Biochemist: What surface does this minibinder cover on its target, the Stage 0 sporulation protein A homolog?

Target sequence: MDKILILEDEIGIRSFVSINLKREGYDVIEAGTGSEAIEKLNSEPNITIALLDIMLPDMSGVDVCRYIREKYENMGIIMLTAKAQEDDKIEGFVAGADDYMIKPFSIKELLFRVSALIRRVKKDNDTRKSSVLDLPPFSLDINKRKLYKDGNVVDLTPTEFSIVKFLMMNASDSLSRDQILQEVWGVYRVI

Starting binder: SIEEMRARRRFKGFVEALAVTFRKYYVAEEEGASKAKIIALLTELRRLLRELIKFLSEEIPKHPKGFANRLKDIREAAQFALKKVEKKLRKAKQ

Computed backbone of the complex, before any changes:
Amino acid sequence: MDKILILEDEIGIRSFVSINLKREGYDVIEAGTGSEAIEKLNSEPNITIALLDIMLPDMSGVDVCRYIREKYENMGIIMLTAKAQEDDKIEGFVAGADDYMIKPFSIKELLFRVSALIRRVKKDNDTRKSSVLDLPPFSLDINKRKLYKDGNVVDLTPTEFSIVKFLMMNASDSLSRDQILQEVWGVYRVI
Amino acid sequence: SIEEMRARRRFKGFVEALAVTFRKYYVAEEEGASKAKIIALLTELRRLLRELIKFLSEEIPKHPKGFANRLKDIREAAQFALKKVEKKLRKAKQ
């Protein structure tokens, strides 16, 4: 059973999201502050997805996102934001978020994005063996999320990496249409 | 910088259009769409990739070395995708 952290300081929103996630069969861990979320991240095993509000009473949700990405690299992260501005999305992408939703959001859309991200997270874990795409001078390690050029790591932001991955996967003959279509949907949500 | 943020916004637009059009292409191919429809979708992909590469080429000299180098790597990846689309287009016209 997948375990989901919801970090949201507004009790009404948090309870509404929690109830709907539980109805879908998920275990739910609730937090109202960034400090509480970090505490629960450290004490609760096997959290699959984190839903993080950016605006919190004690810190930025982006700081929690960065903490998760540094310590729990395989956890899926969806940021919840009140702002539609491009700069907020870029800041979260630099911190390593997988997706964004703007408040107020449709619970149906949230549940769909959670389900899709869980499938991606579990697929990546199942394929932890090296999955390397070679298009010389580039070599793309899909599982490690690293791009190499002539054997040297290329310094890309997470968003820039996702775009290069999208382009290279569509340039390759070695991937199934289903794999490519999943990545097409993934890059769309990242940008 | 403001210039970097503007470039990223334009870049997002190109990637969104490419993602939509690639999806249409793969679905059409899976469903056995007509030769004419396949050619039309590949022609649109070629156009979008060429415009992205032109945009990146124009942006590279405007930015500091770090961001410019990242744009160069993105452009090279786009060139690989363009070569693939052009190959598919030639095969579809045969």

Structural biologist: Binder helices 1 and 3 cover a largely helical, hydrophobic surface that includes target Phe138, Ile163, Phe166 and Leu167, along with the charged Lys149, Glu160, Asp173 and Arg177. All structures and binding changes here are computed, and none is confirmed by measurement.

Biochemist: Each design comes from the best so far, the parent. What does Phe80Trp do on helix 3?

Structural biologist: Computed binding is about unchanged. Phenylalanine lies against target Leu135, Pro137 and Phe138; tryptophan keeps Leu135 and trades the others for Pro136, hydrogen bonding to its backbone. The exchange seems even, and the parent stays.

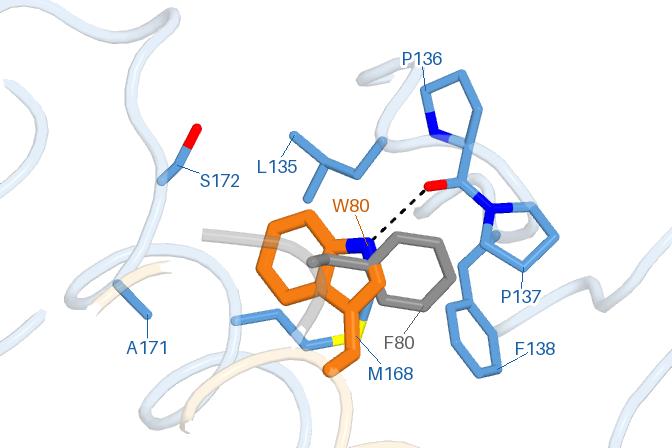
Phe80Trp, with the old side chain gray, the new one orange, and target residues including Leu135, Pro136 and Phe138 blue. In every panel, a dashed line is a polar contact in that particular model; some don't hold up in repeat predictions, and the text doesn't count them.

Biochemist: And Asp73Ser, on the same helix?

Structural biologist: It is level by the score. Aspartate touches target Phe138 and forms a salt bridge with Lys149, whereas serine only grazes Val154 and Leu156. That bridge may be worth little, though contacts also shift elsewhere.

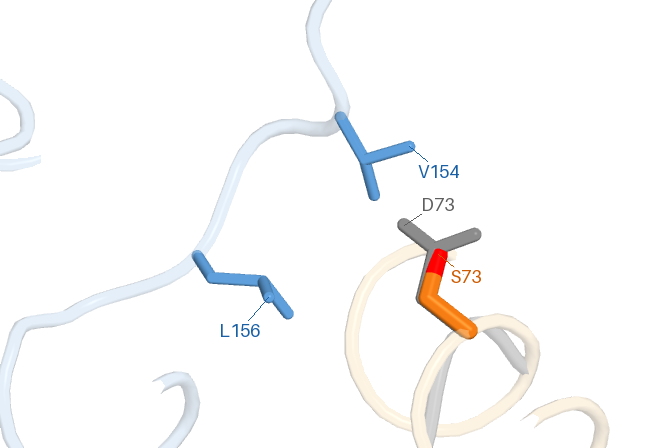
Asp73Ser, overlaid near target Val154 and Leu156.

Biochemist: What about Asp73Ile?

Structural biologist: Computed binding goes up sharply, and this design becomes the parent. Isoleucine also gives up the salt bridge, but rests against target Phe138 and Val154. Since serine brings no gain, the likely benefit is covering this hydrophobic patch, beyond simply removing a charge.

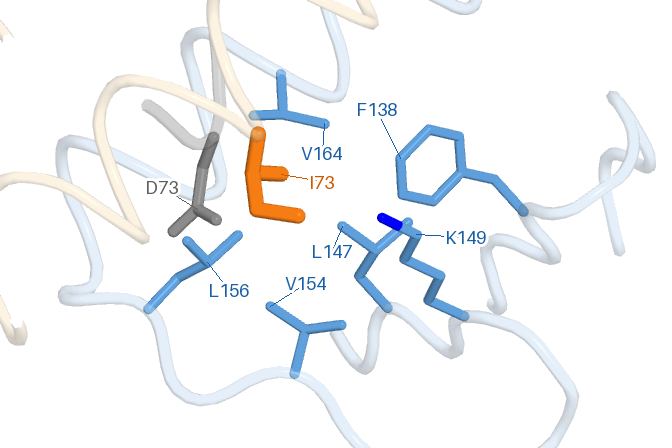
Asp73Ile among target Phe138, Lys149 and Val154.

Biochemist: How does Glu30His/Phe80Leu fare?

Structural biologist: It roughly ties in silico and is not kept. On helix 1, residue 30 switches from target Phe112 to a hydrogen bond with Arg177. Binder Leu80 retains target Phe138 but loses Leu135. The replacements could be neutral or could offset each other.

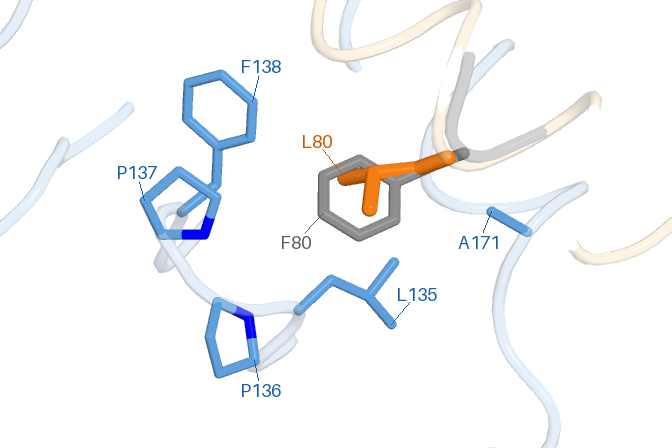
Phe80Leu beside target Leu135 and Phe138.

Biochemist: What happens with Arg23Tyr/Lys84Glu?

Structural biologist: The pair is predicted to impair binding severely. On helix 1, residue 23 leaves target Val184 and Trp185 for target Phe93 and Leu181, though it escapes the like charge of Arg113. On helix 3, glutamate turns a salt bridge with target Asp173 into probable repulsion. Either replacement could be responsible.

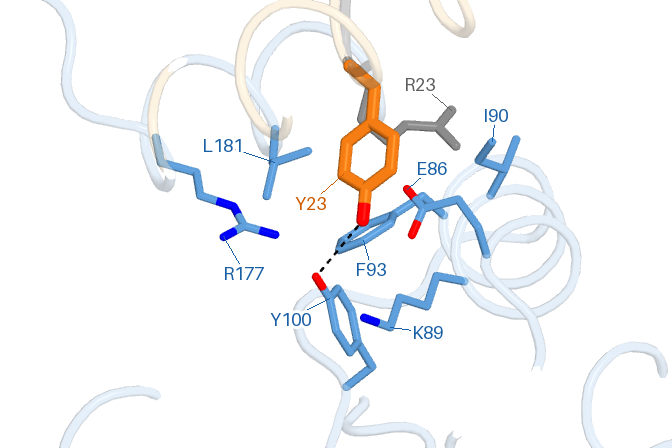
Arg23Tyr, overlaid near target Phe93 and Leu181.

Biochemist: And Phe80Ser?

Structural biologist: It underperforms in silico. The ring covers target Leu135 and Phe138, while serine just brushes Leu135 and Ala171. Since the tryptophan and leucine designs hold level, this site appears to want hydrophobic bulk without demanding one shape.

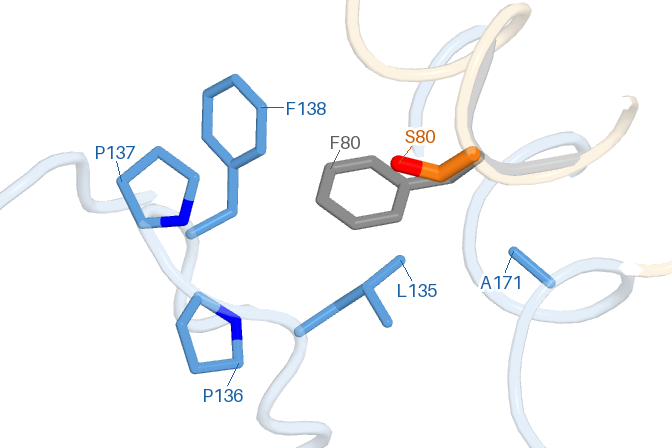
Phe80Ser near target Leu135, Phe138 and Ala171.

Biochemist: What of Arg9Ile/Thr21Val, on helix 1?

Structural biologist: Computed binding hardly moves, so the parent stands. Neither position has a lasting contact with the target before or after, so the added hydrophobicity presumably has nothing there to cover.

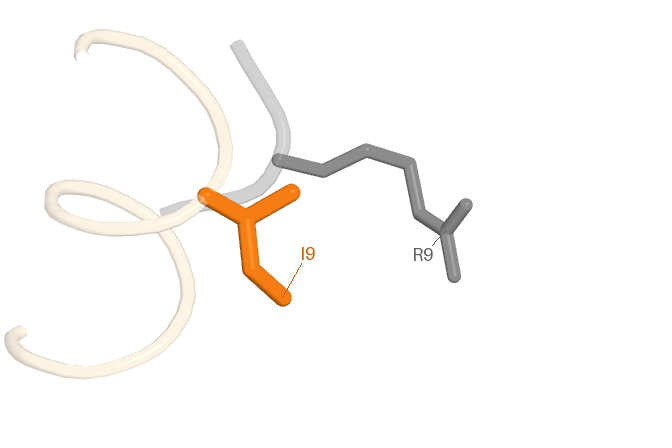
Arg9Ile in overlay, with no target residue close enough to draw.

Biochemist: How about Lys12Leu/Leu18Phe, also on helix 1?

Structural biologist: This is expected to be a much weaker binder. Residue 12 loses target Ile191 and scarcely reaches Ile163. The larger residue 18 adds target Leu167 to its Phe166 contact, but binder Tyr26 loses its hydrogen bond to target Asn170. The helix may sit less well, though neither replacement can be singled out.

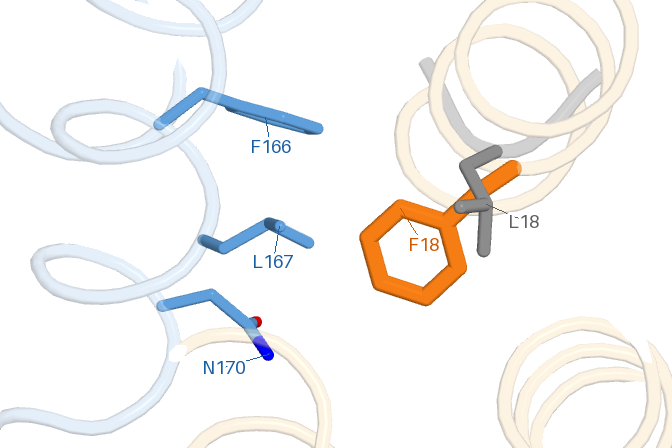
Leu18Phe beside target Phe166, Leu167 and Asn170.

Biochemist: What does Phe11Tyr/Ala81Lys give?

Structural biologist: It is inferior by the score. Either ring at 11, on helix 1, meets target Ile163. On helix 3, alanine lightly touches target Leu167 and Ala171, whereas lysine presses against Leu167 and Asn170. Putting a hydroxyl or a charge beside hydrophobic residues may cost favorable contact with water.

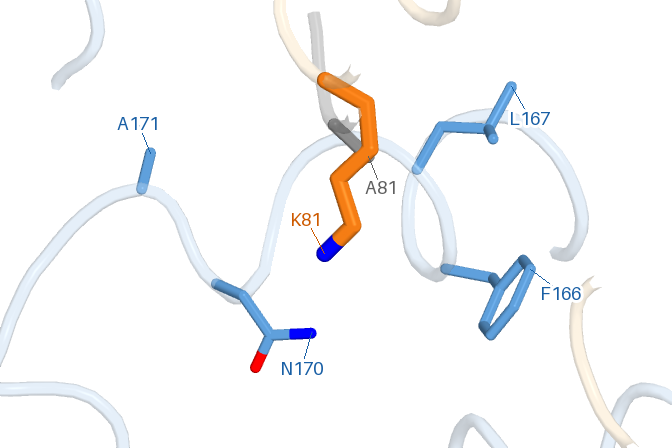
Ala81Lys near target Leu167, Asn170 and Ala171.

Biochemist: And Arg8Met/Phe22Tyr, both on helix 1?

Structural biologist: This design is predicted to improve binding and becomes the parent. Arg8 has no stable partner in the preceding parent, while methionine lies against target Glu160. Tyrosine keeps the same target neighbors as phenylalanine: Phe166, Asn170 and Val184. The new packing may help, or the hydroxyl may suit a partly polar site; the credit cannot be divided.

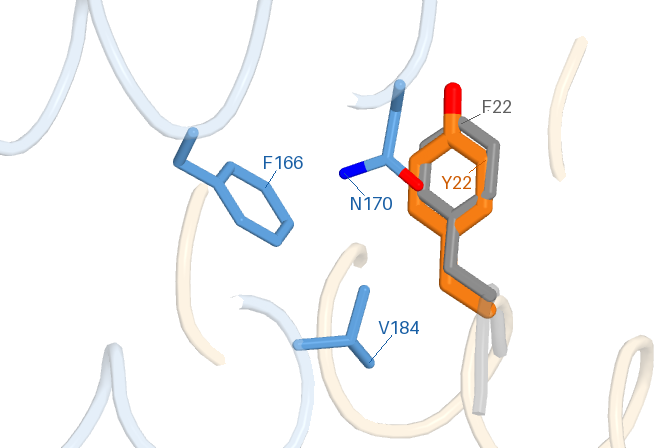
Phe22Tyr among target Phe166, Asn170 and Val184.

Biochemist: How does Arg23Ala/Phe80Ser compare?

Structural biologist: Computed binding goes down steeply. In this parent, Arg23 lies along target Val184 and Trp185 and hydrogen bonds to the Val184 backbone; alanine keeps only Trp185. Serine again uncovers target Leu135 and Phe138. Phe80Ser alone costs less on an earlier parent, which suggests that the arginine matters too.

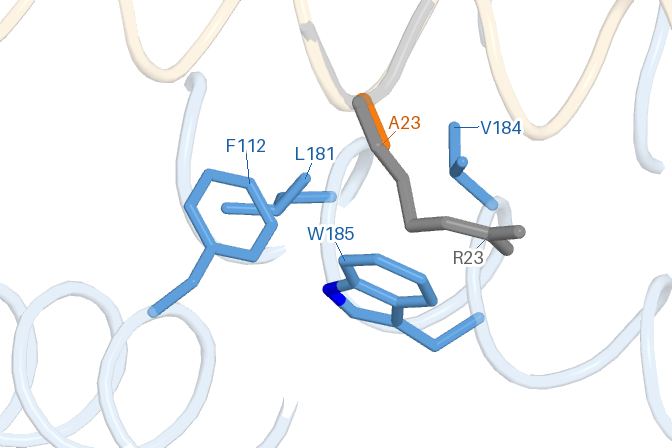
Arg23Ala, overlaid near target Val184 and Trp185.

Biochemist: What about Ala77Tyr, on helix 3?

Structural biologist: It is far inferior by the score. Alanine nestles against target Val164, Leu167 and Met168, probably leaving no room for a ring. The tyrosine design cannot be placed reliably, so crowding remains an inference.

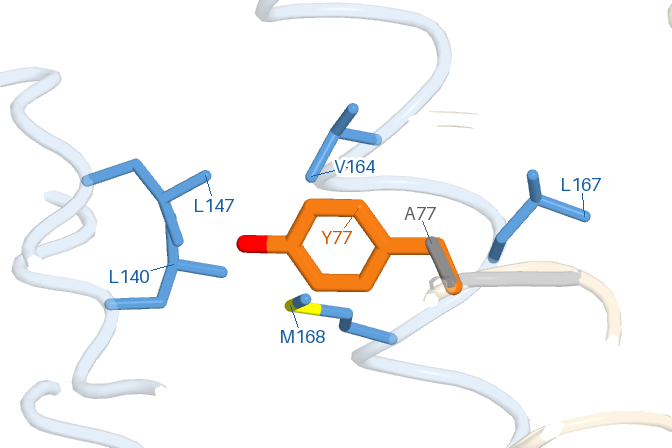
Ala77Tyr laid onto the parent's pose, near target Val164, Leu167 and Met168.

Biochemist: And Asn69Asp, earlier in that helix?

Structural biologist: Predicted binding is much the same, and the parent stays. Neither side chain engages the target consistently, so the new charge apparently matters little.

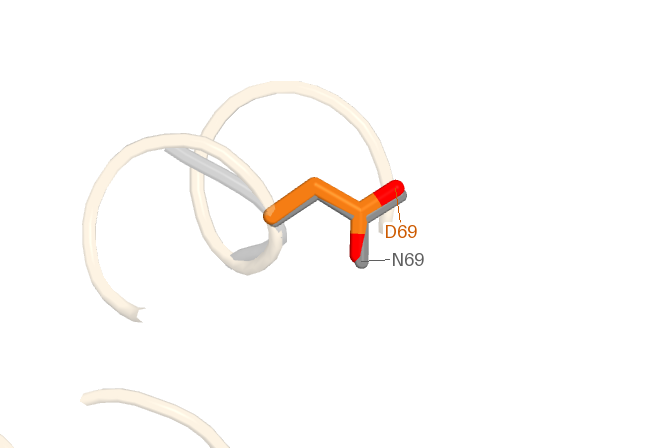
Asn69Asp in overlay, with no target residue near enough to show.

Biochemist: What follows from Ile73Val/Glu76Asn?

Structural biologist: It is comparable by the score and is not carried forward. Valine preserves the contacts with target Phe138 and Val154. One turn along helix 3, residue 76 still touches Phe138 but loses its salt bridge to target Lys149, again suggesting that pairing with this lysine is dispensable.

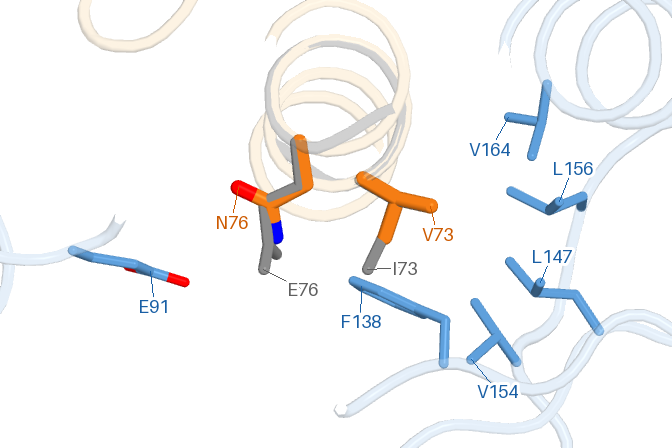
Ile73Val/Glu76Asn, overlaid near target Phe138 and Val154.

Biochemist: How does Tyr22Phe/Arg23Ile do?

Structural biologist: It underperforms badly in silico. Binder residues 22 and 26 both lose target Val184. Isoleucine keeps Val184 and Trp185 and adds target Ile90 and Leu181, but its side chain cannot hydrogen bond to the Val184 backbone. The extra hydrophobic contact seemingly fails to repay these combined losses.

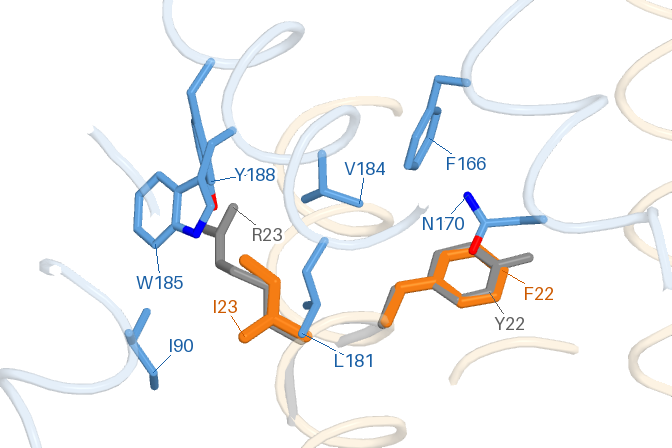
Tyr22Phe/Arg23Ile, overlaid near target Phe166, Val184 and Trp185.

Biochemist: And Phe11Ile?

Structural biologist: It is expected to be a stronger binder and is kept. Both side chains meet target Ile163, and binder Ile74 loses its contact with target Glu160, so the contacts do not explain the gain. A smaller, branched side chain may simply fit better.

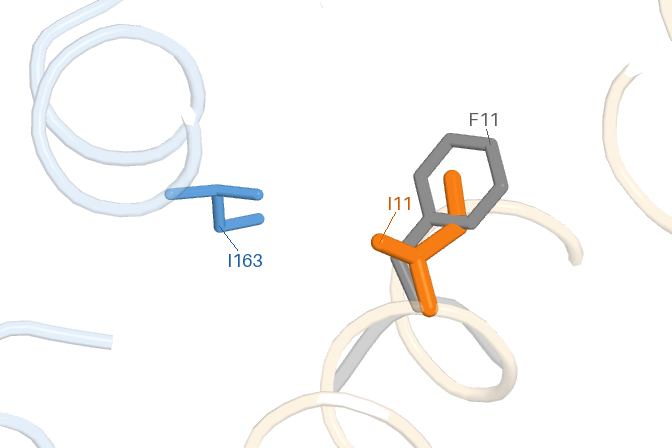
Phe11Ile beside target Ile163.

Biochemist: Which design is best overall?

Structural biologist: The one carrying Arg8Met/Phe11Ile/Phe22Tyr/Asp73Ile. It far outperforms the start in silico, and its interface is predicted with confidence.

Final binder: SIEEMRAMRRIKGFVEALAVTYRKYYVAEEEGASKAKIIALLTELRRLLRELIKFLSEEIPKHPKGFANRLKIIREAAQFALKKVEKKLRKAKQ

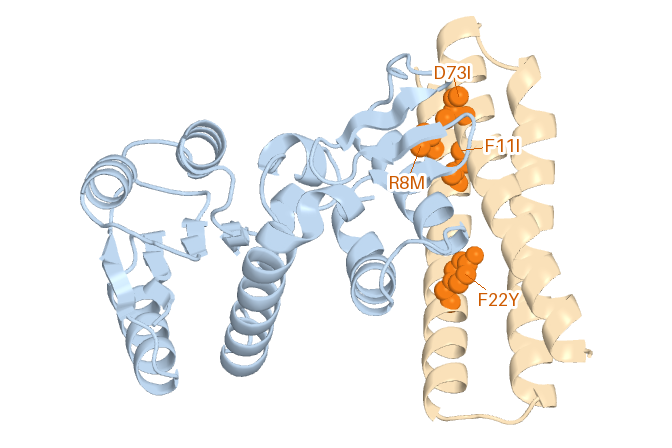
The final complex, with the target pale blue, the binder pale orange and side chains that differ from the start as orange spheres.

Biochemist: So what does this target want from a binder?

Structural biologist: On helix 3, the predictions favor a branched hydrophobic residue at 73 against target Phe138 and Val154, a small one at 77, and a bulky hydrophobic one at 80. On helix 1, they favor isoleucine at 11 against target Ile163, and Met8 together with Tyr22. Paired replacements also argue, less directly, for keeping binder Arg23 at the target's Val184 backbone and binder Lys84 opposite target Asp173.

They disfavor tyrosine at 77, serine at 80, and the pairs Lys12Leu/Leu18Phe and Phe11Tyr/Ala81Lys. Salt bridges to target Lys149 appear optional, and the replacements away from the interface bring no predicted gain.